# Fitting an antibody to an AbrB family regulator, swap by swap

A phenylalanine juts from a helix of the target, an AbrB family transcriptional regulator from Burkholderiales. With nearby leucines and a tryptophan, it forms an oily patch beside a loop of aromatic and acidic residues. The binder modeled against this surface is an antibody Fv, the paired variable domains of a heavy and a light chain.

Target sequence: MNSALKLEHRHAGRRIVIPPGGVQGLRPGDLGVCAIGGGAEGWAVVHVGPRGDVADLGGDLYFGTHEEALSFAKELIDLWQAQQPGPSPE

Starting antibody: VH: QVQLVQSGAEVKKPGASVKVSCKASGYSFPPLSMNWVRQAPRQGLEWMGMIFPSINITRYAQKFKDRVTMTRDTSTSTVYMELSSLRSEDTAVYYCARDELVEMGVIPGAYWGQGTLVTVSS VL: DIVMTQTPLSLSVTPGQPASISCRSSESAVYRYGNNQLYWYLHKPGQPPQLLIYLASNRASGVPDRFSGSGSGTDFTLKISRVEAEDVGVYYCMQVRETPFTFGGGTKVEIK

Predicted complex (target, then binder):
């Protein structure tokens, strides 16, 4: 069950948000579980960087339910936490 | 240091199957995602599909969907690509390519295996 | 499928001279949040491909600053300001906006 949609979750000290208004409802540092087509086309996992830029962390991978997307978001956080102070992409 | 070590070259007859392995070292397994890309003689690179090992989800190019299977074995830090019903046009070098997870996102094909030559001939 | 078209098919370059490689996509490579899911790889002889440029314009770690990427939407360019002998190989662009991910046909760069 979870018939009431819980919009904010925490995992290992990071916020994961299910924003009703899409990425506009996210703050820097959030992971977002965002509905595509109101959820009918799936759910995406995104991250908002310190400067407010949004990155899609699953590529074009959309999940069938917000629970699956939330589980993926938690896995990403765990992978982040397991890495050494991370290599910068630049 | 990150290394992806693939299994050795294979010679197959048409109609057979081949299973190429890609073993990771220098990183925690599983990675976020692993791609398979091939290059036929005198041709360009062709993406075949990918696996997300931690959640065991695969995405295949439609061209290969009925013939390709990608799997993982966490106990050996290895991903596999199996291609069935081989034809001469499947003669190619097959690469695994690891995506890199960074705080700001995902960088596709950040690390590549050495390649595995698969030759399909009668 | 998104078709990626590279020009030219090959370049023969005098060492120290610039090179420019064009990549055009049949559909916009812009992802839903405004980023260009366009990447450049170099396939040197005897080596696996290596990443040069991510998100159209960012150099990957360890890539010399003589390499630069630019463009957006459907038209992208890789420039090498001064070609060196170690730059020989085949250059590929790739889109990662949607599966199947697709590469351009490649541009062979060689030293004259």
């Amino acid at each position: 069950m979870n018939s009431a949609l819980k919009l904010e979750h925490r995992h290992a000290g990071r916020r994961i948000v299910i924003p009703p208004g899409g990425v506009q409802g996210l703050r820097p540092g959030d992971l977002g579980v965002c509905a595509i087509g109101g959820g009918a086309e799936g759910w995406a996992v995104v991250h908002v960087g310190p400067r407010g830029d949004v990155a899609d962390l699953g590529g074009d991978l959309y999940f069938g339910t917000h629970e699956e997307a939330l589980s993926f978001a938690k896995e990403l956080i765990d992978l982040w936490q397991a890495q050494q102070p991370g290599p910068s992409p630049e | 240091q990150v290394q992806l070590v693939q299994s050795g070259a294979e010679v197959k007859k048409p109609g057979a199957s081949v299973k190429v392995s890609c073993k990771a070292s220098g990183y925690s397994f599983p990675p976020l995602s692993m791609n398979w890309v091939r290059q036929a003689p005198r041709q360009g690179l062709e993406w075949m599909g990918m696996i997300f090992p931690s959640i065991n989800i695969t995405r295949y190019a439609q061209k290969f969907k009925d013939r390709v299977t990608m799997t993982r074995d966490t106990s050996t830090s290895t991903v596999y690509m199996e291609l069935s019903s081989l034809r001469s046009e499947d003669t190619a070098v097959y690469y695994c390519a690891r995506d890199e997870l960074v705080e700001m996102g995902v960088i596709p094909g950040a690390y590549w295996g050495q390649g595995t030559l698969v030759t399909v001939s009668s | 499928d998104i078709v990626m078209t590279q020009t030219p098919l090959s370049l023969s370059v005098t060492p120290g001279q610039p090179a420019s490689i064009s990549c055009r996509s049949s559909e916009s490579a812009v992802y839903r949040y405004g980023n260009n899911q366009l990447y450049w790889y170099l396939h040197k002889p005897g080596q696996p491909p290596q990443l040069l440029i991510y998100l159209a314009s960012n150099r990957a770690s360890g890539v010399p600053d003589r390499f630069s990427g630019s463009g957006s939407g459907t038209d992208f360019t890789l420039k090498i300001s001064r070609v060196e002998a170690e730059d020989v190989g085949v250059y590929y662009c790739m889109q990662v906006r949607e599966t199947p991910f697709t590469f351009g046909g490649g541009t062979k760069v060689e030293i004259k």

All structures and binding effects here are computed, and none has been tested in the lab. Antibody residues are labeled heavy or light and numbered sequentially along each chain, without an antibody numbering scheme. Each mutant is built on, and compared with, the best design so far.

## 1. Heavy Ile55Phe

Heavy Ile55Phe, in the CDR-H2 loop, is predicted to be beneficial. Isoleucine lies against target Phe63 and Phe72, whereas phenylalanine keeps Phe72 and trades Phe63 for Glu75 on the helix. A broad, flat ring probably covers this helical surface better than a small branched side chain. The swap is carried forward.

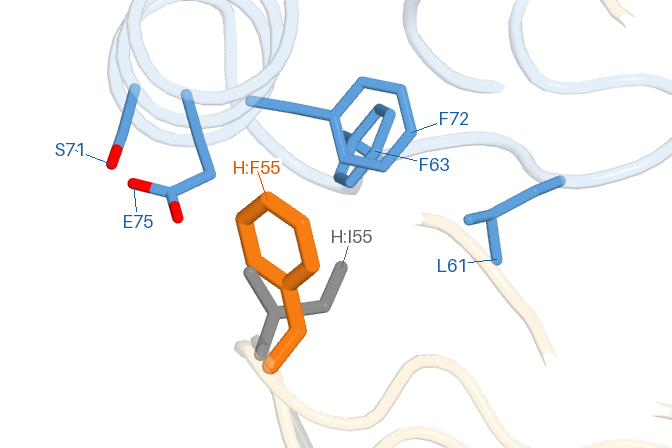
Heavy Ile55Phe, with the old side chain in gray, the new one in orange and target residues, including Phe63, Phe72 and Glu75, in blue. The close-ups each come from a single predicted structure, whose polar contacts are dashed; the text counts only contacts that most of the models share.

## 2. Heavy Glu103Asp, light Arg32Glu and light Tyr33Phe

Together, heavy Glu103Asp, light Arg32Glu and light Tyr33Phe are predicted to be neutral. In CDR-H3, heavy Glu103 only grazes the target, while aspartate forms a salt bridge to target Arg14, makes a backbone hydrogen bond to His47 and rests on Trp80. In CDR-L1, light Phe33 shifts from target Val54 toward Cys34, Ile36 and Ala44, but light Glu32 loses the arginine's bonds to target Asp56 and Tyr62. Gains and losses may cancel, and none of the swaps is kept.

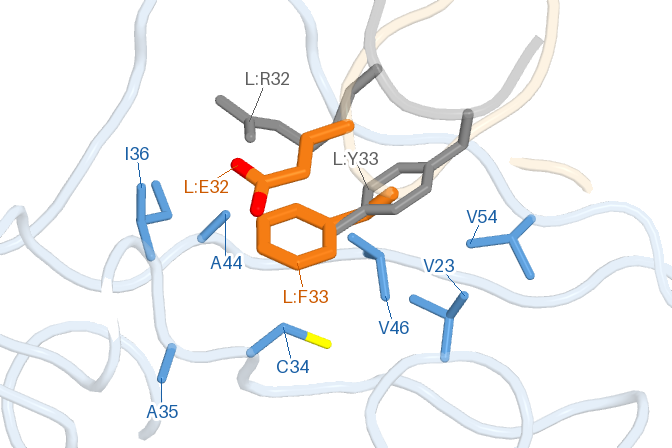
Light Tyr33Phe and Arg32Glu beside target Val23, Ile36, Val46 and Val54.

## 3. Heavy Val102Gln, heavy Gly105Ile and light Asn35Tyr

The mutant combining heavy Val102Gln, heavy Gly105Ile and light Asn35Tyr scores about level with the best design so far. Both CDR-H3 positions merely skim the target before and after. Light Tyr35 settles against target Ala55 and light Gly34 gains a backbone hydrogen bond with Val54, but light Glu98 now sits near target Asp60, where like charges may repel. The design stays as it is.

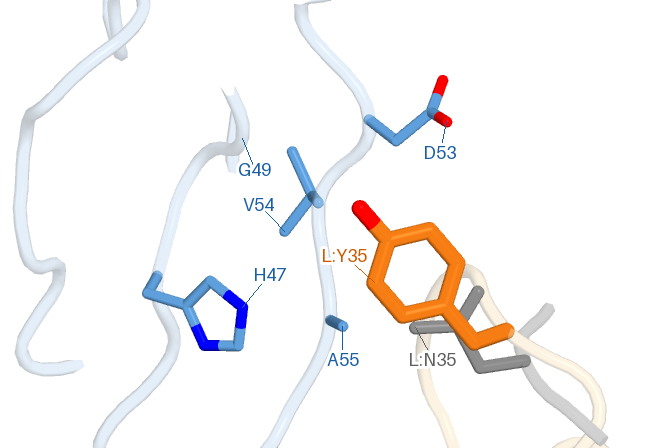
Light Asn35Tyr near target Asp53, Val54 and Ala55.

## 4. Heavy Ser54Lys, heavy Phe55Leu and light Arg32Ser

With heavy Ser54Lys, heavy Phe55Leu and light Arg32Ser, the antibody is expected to be a weaker binder. The lysine replaces a hydrogen bond to target Glu75 with a salt bridge. However, heavy Leu55 keeps only target Phe72, and light Ser32 gives up the arginine's hold on Ile36, Asp56 and Tyr62. The shortened side chains plausibly cost more than the new charge pair returns, though their effects cannot be separated. The mutant is dropped.

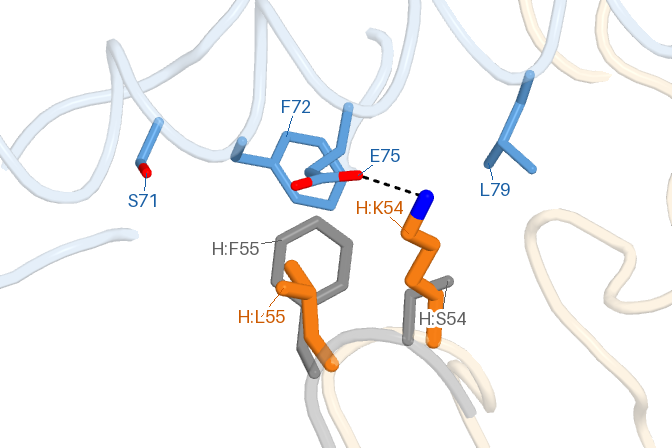
Heavy Phe55Leu and Ser54Lys alongside target Ser71, Phe72, Glu75 and Leu79.

## 5. Heavy Ser33Phe, heavy Phe52Leu and light Tyr31Asp

The trio of heavy Ser33Phe, heavy Phe52Leu and light Tyr31Asp comes out far ahead in the prediction. In CDR-H1, heavy Ser33 has no lasting contact, while phenylalanine reaches target Gly58 and Leu61. Heavy Leu52 keeps target Phe72 and moves from Leu61 to Phe63. Heavy Pro30 and Pro31 also gain contacts on the helix, even as heavy Leu32 and Ser54 lose some.

Light Asp31 abandons the tyrosine's contacts with target Asp56, Gly59, Asp60 and Tyr62. A better hydrophobic fit on the heavy side may outweigh that loss, but no single swap can take the credit. All three are carried forward.

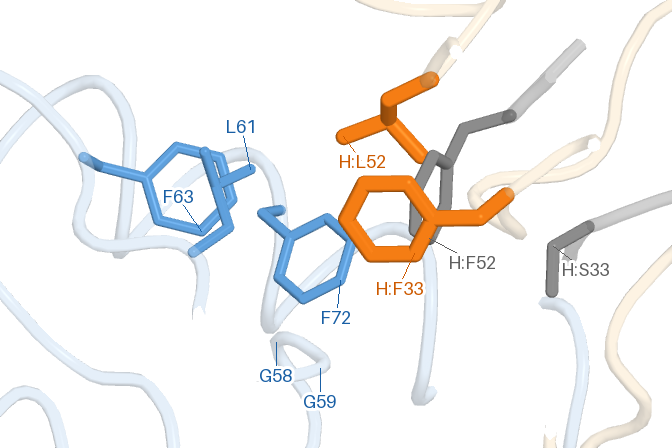
Heavy Phe52Leu and Ser33Phe with target Gly58, Leu61, Phe63 and Phe72.

## 6. Heavy Leu32Tyr, heavy Glu103His and light Tyr33Arg

Combining heavy Leu32Tyr, heavy Glu103His and light Tyr33Arg is predicted to be strongly deleterious. Beforehand, heavy Leu32 touches target Leu79, heavy Glu103 brushes His47 and Trp80, and light Tyr33 lies on Val23, Val46, Val54 and Asp56. The mutant cannot be placed reliably on the target, so its contacts are unknown. A charge among valines and extra bulk by the helix are both possible causes. The swaps are discarded.

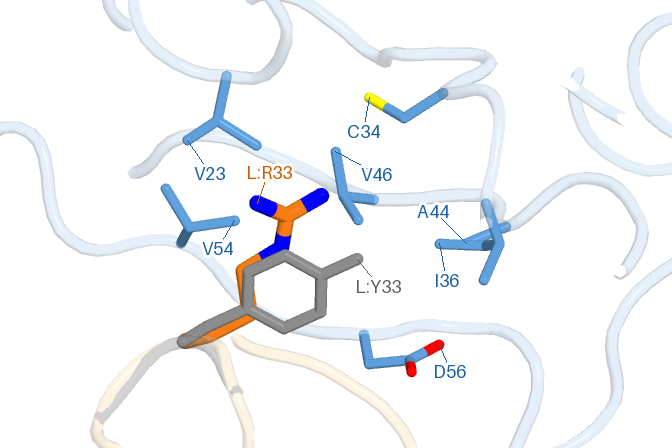
Light Tyr33Arg, overlaid on the earlier design's pose, near target Val23, Val46, Val54 and Asp56.

## 7. Heavy Leu32Phe

On its own, heavy Leu32Phe scores far below the best design so far. Either side chain touches target Leu79, but the neighbors change: heavy Pro30 loses Leu79, and heavy Pro31 loses Phe72 and Leu76. The larger ring seems to pry CDR-H1 away from the helix, despite new contacts around CDR-H2. Tyrosine could pose the same problem in mutant 6. Leucine stays.

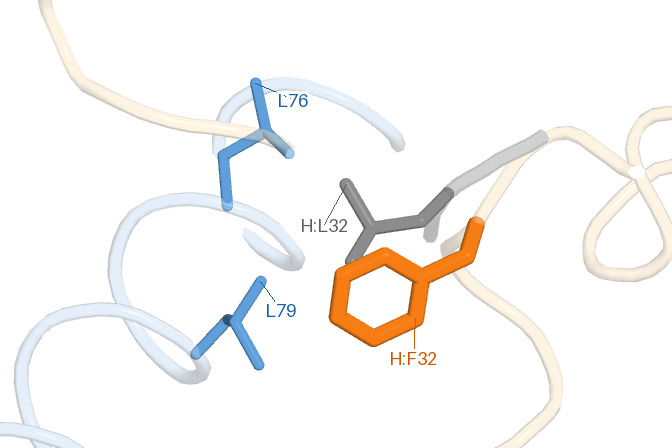
Heavy Leu32Phe next to target Leu76 and Leu79.

## 8. Heavy Arg59Asn, heavy Met104Leu and light Arg97Leu

As a set, heavy Arg59Asn, heavy Met104Leu and light Arg97Leu are predicted to be harmful. Heavy Asn59 loses the arginine's hydrogen bond to the backbone of target Asp60. Heavy Leu104 leaves the methionine's place among target Leu31, His47 and Trp80, and heavy Leu101 loses its backbone bond to Gln83. Light position 97 hardly meets the target either way. The heavy-chain losses are the likelier cause, though no swap is isolated, and none is retained.

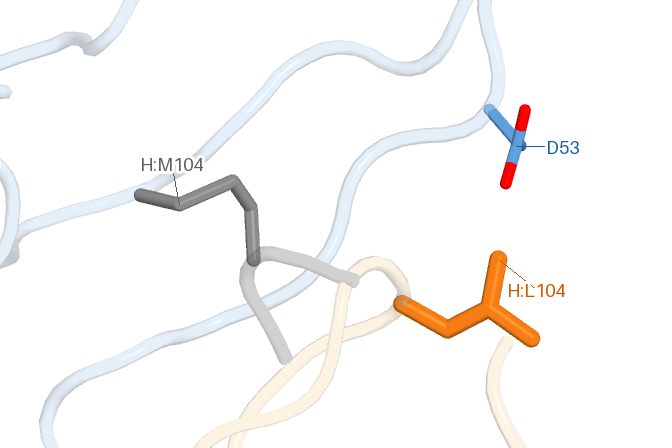
Heavy Met104Leu near target Asp53, with the old binder overlaid on the new pose.

## 9. Light Glu98Arg

Reversing a CDR-L3 charge with light Glu98Arg is predicted to be harmless, but brings no gain. A positive residue near target Asp60 looks attractive on paper, yet arginine, like glutamate, only brushes it and forms no salt bridge. Glutamate remains.

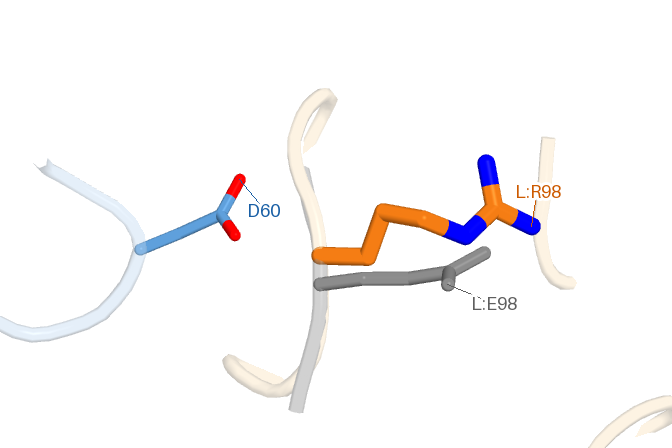
Light Glu98Arg beside target Asp60.

## 10. Light Arg32Phe

Light Arg32Phe comes out behind in the prediction. Arginine leans on target Ile36 and hydrogen bonds to Tyr62, whereas phenylalanine finds no stable partner. A long, flexible hydrogen bond donor appears to suit this spot, so arginine is kept. Its loss in the neutral mutant 2 may have been offset by the accompanying swaps.

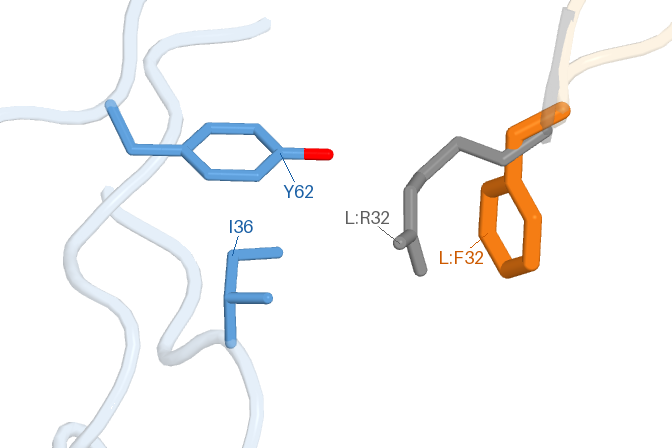
Light Arg32Phe with target Ile36 and Tyr62.

## 11. Light Phe101Thr

The prediction for light Phe101Thr is neutral. This CDR-L3 phenylalanine has only glancing contact with target Asp60, and threonine makes no consistent contact, so there is apparently little to lose. The swap is not adopted.

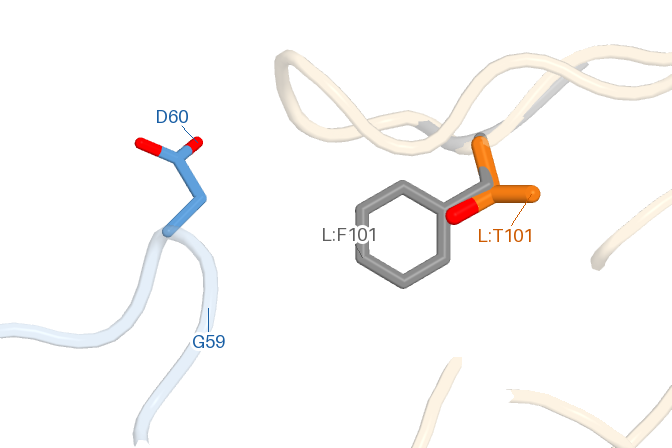
Light Phe101Thr near target Gly59 and Asp60.

## 12. Heavy Leu101Phe

Heavy Leu101Phe is expected to give a weaker binder. From CDR-H3, leucine nestles against target Leu76, Leu79 and Trp80 while its backbone hydrogen bonds to Gln83. Phenylalanine keeps the leucines and adds target Leu57, but loses Trp80 and the hydrogen bond. Both side chains are hydrophobic, which suggests that shape makes the difference. Leucine is retained.

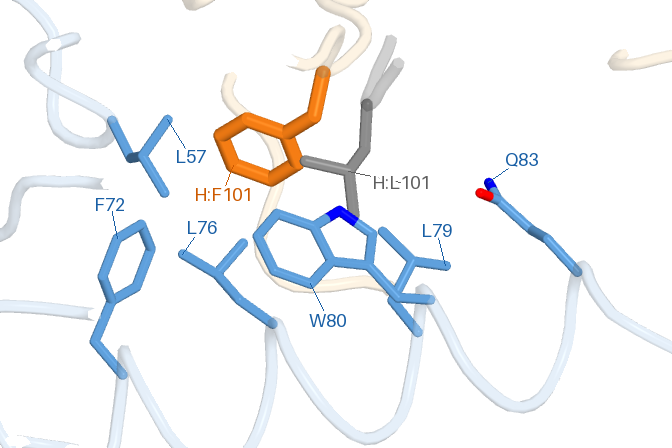
Heavy Leu101Phe among target Leu57, Leu76, Leu79, Trp80 and Gln83.

## 13. Heavy Met104Phe

Heavy Met104Phe scores about the same as the best design so far. Methionine lies against target Leu31, His47 and Trp80, with a backbone hydrogen bond to His47, while phenylalanine rests on Gly49 and Pro50. One patch may substitute for the other, something leucine does not manage in mutant 8. Methionine stays.

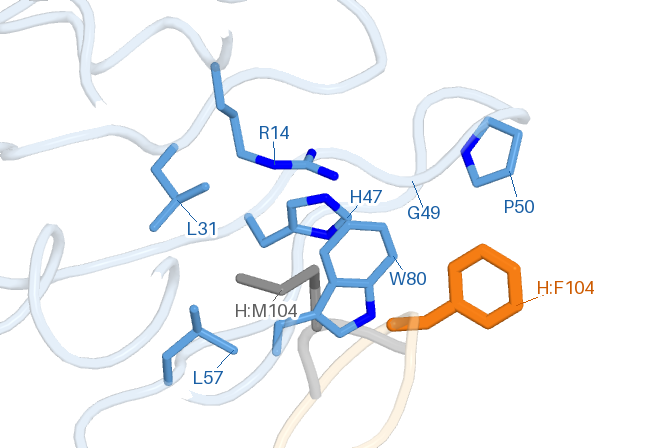
Heavy Met104Phe with target Leu31, His47, Gly49, Pro50 and Trp80.

## 14. Light Thr99His

Light Thr99His, in CDR-L3, is predicted to be neutral. The backbone hydrogen bond to target Asp60 survives, and histidine adds packing there and a bond to the backbone of Gly59. Such polar contacts may be worth little more than the bonds to water they replace. Threonine is kept.

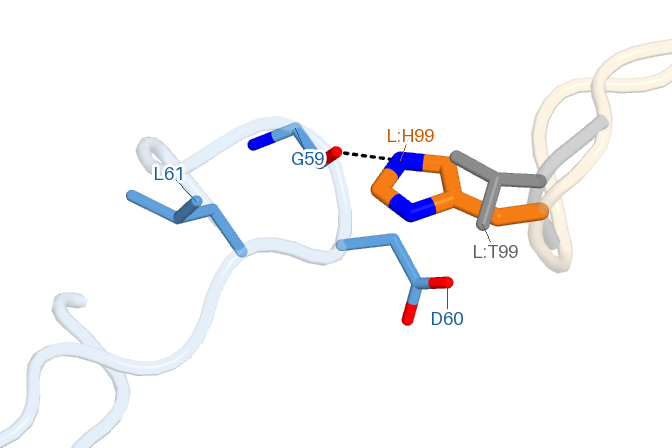
Light Thr99His by target Gly59, Asp60 and Leu61.

## 15. Heavy Gly105Ile

Made alone, heavy Gly105Ile is predicted to be helpful. Its own contacts do not explain why, since both residues just graze target Leu57. Neighboring heavy Met104 gains contact with target Ile77, so replacing a flexible glycine may settle CDR-H3 into a useful shape. The same swap is part of the neutral mutant 3, where both its companions and the background differ. This time it is carried forward.

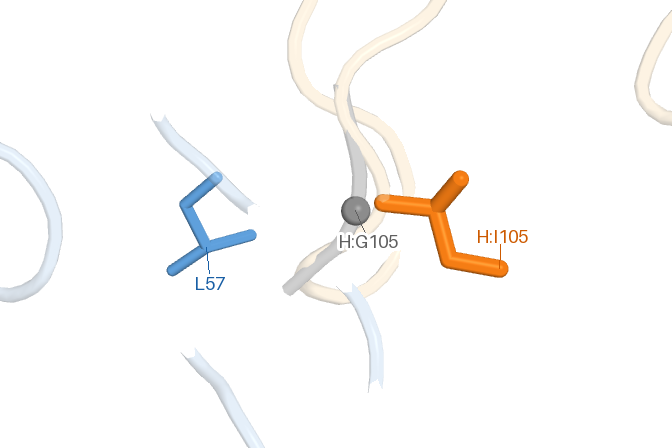
Heavy Gly105Ile next to target Leu57.

## 16. Heavy Gly109Ala

Heavy Gly109Ala comes out even in the prediction. Neither residue engages the target from this part of CDR-H3, and the added methyl group seems to be simply tolerated. Glycine remains.

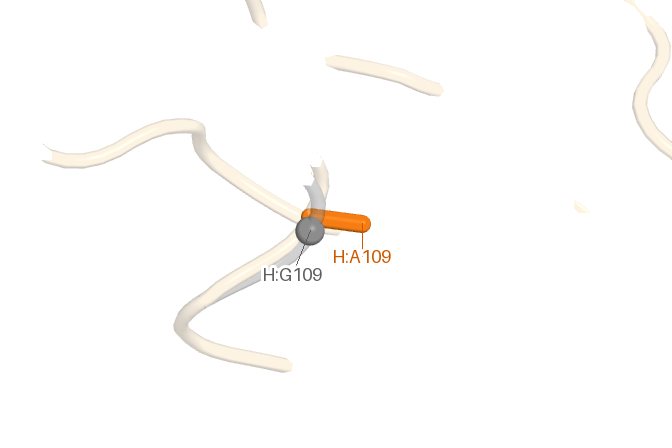
Heavy Gly109Ala, with no target residue close enough to be shown.

## 17. Heavy Phe55Ile

Heavy Phe55Ile, a return to the starting residue, scores below the best design so far. Phenylalanine now spans target Glu68, Ser71, Phe72 and Glu75, while isoleucine scarcely reaches Phe63. Heavy Leu52 and Ile57 also lose target Phe63, and heavy Leu101 loses Leu76. As in mutant 1, the ring appears to fit the helix better, and it stays.

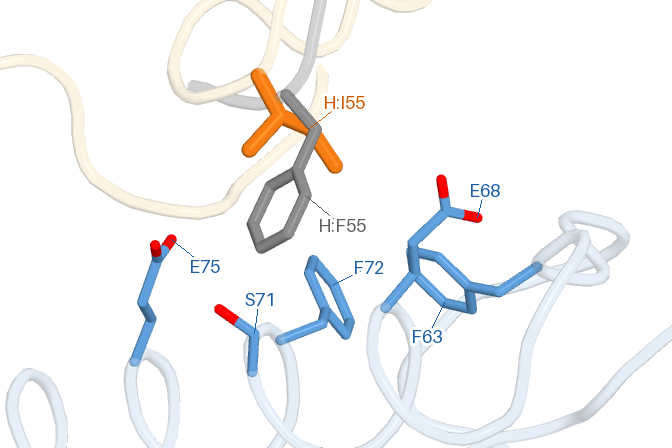
Heavy Phe55Ile with target Phe63, Glu68, Ser71, Phe72 and Glu75.

## 18. Heavy Pro31Trp, heavy Phe33Asn and light Thr99Tyr

A mutant carrying heavy Pro31Trp, heavy Phe33Asn and light Thr99Tyr is expected to be a much weaker binder. Compact proline fits against target Phe72, Glu75, Leu76 and Leu79, but tryptophan retains only Glu75. Heavy Asn33 exchanges packing on target Leu61 for a hydrogen bond to the Gly58 backbone, and light Tyr99 bonds to the backbone from Gly59 to Leu61. Heavy Pro30 and Phe55 lose helix contacts too. The new hydrogen bonds probably cannot repay the lost packing, and the swaps are rejected.

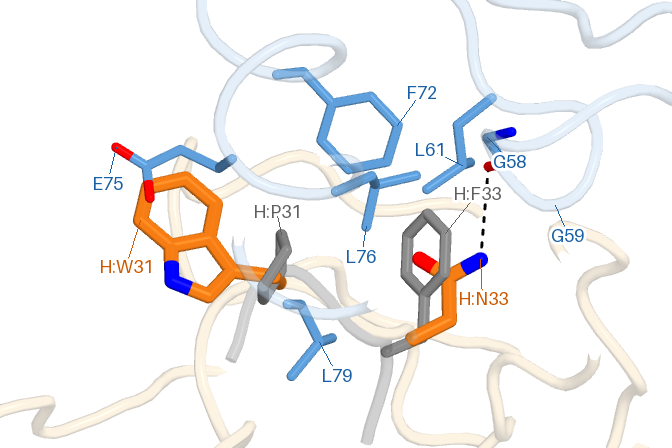
Heavy Pro31Trp and Phe33Asn facing target Gly58, Leu61, Phe72, Glu75 and Leu79.

## What this target wants from a binder

The best design overall is mutant 15, which scores far above the start. It carries heavy Ser33Phe, Phe52Leu, Ile55Phe and Gly105Ile, plus light Tyr31Asp, and its interface is predicted with confidence.

Final antibody: VH: QVQLVQSGAEVKKPGASVKVSCKASGYSFPPLFMNWVRQAPRQGLEWMGMILPSFNITRYAQKFKDRVTMTRDTSTSTVYMELSSLRSEDTAVYYCARDELVEMIVIPGAYWGQGTLVTVSS VL: DIVMTQTPLSLSVTPGQPASISCRSSESAVDRYGNNQLYWYLHKPGQPPQLLIYLASNRASGVPDRFSGSGSGTDFTLKISRVEAEDVGVYYCMQVRETPFTFGGGTKVEIK

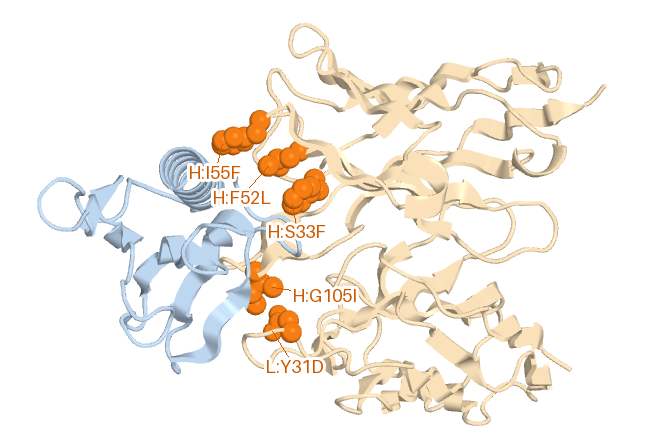
The final complex, with the target in pale blue, the antibody in pale orange and side chains that differ from the start as orange spheres.

The predictions favor closely fitted hydrophobic cover for the target helix from Phe72 to Trp80. That means compact residues at heavy Pro30, Pro31, Leu32 and Leu101, and an aromatic ring at heavy position 55. Heavy Phe33, Leu52 and Ile57 extend the cover over target Leu61 and Phe63, although the first two enter only as part of a group. In CDR-H3, heavy position 104 accepts methionine or phenylalanine, and isoleucine is preferred to glycine at 105.

Around this core, the favored design sets light Tyr33 on the target's valine patch, offers light Arg32 to Tyr62, and meets Asp60 with heavy Arg59 and light Thr99.

The predictions argue against phenylalanine at heavy positions 32 and 101 or light position 32, and, less directly, against trading CDR-H1 packing for hydrogen bonds. Single swaps in CDR-L3 change little. The largest modeled shifts with a readable structure all accompany changes in how CDR-H1 sits on the helix, making that the fit to protect first.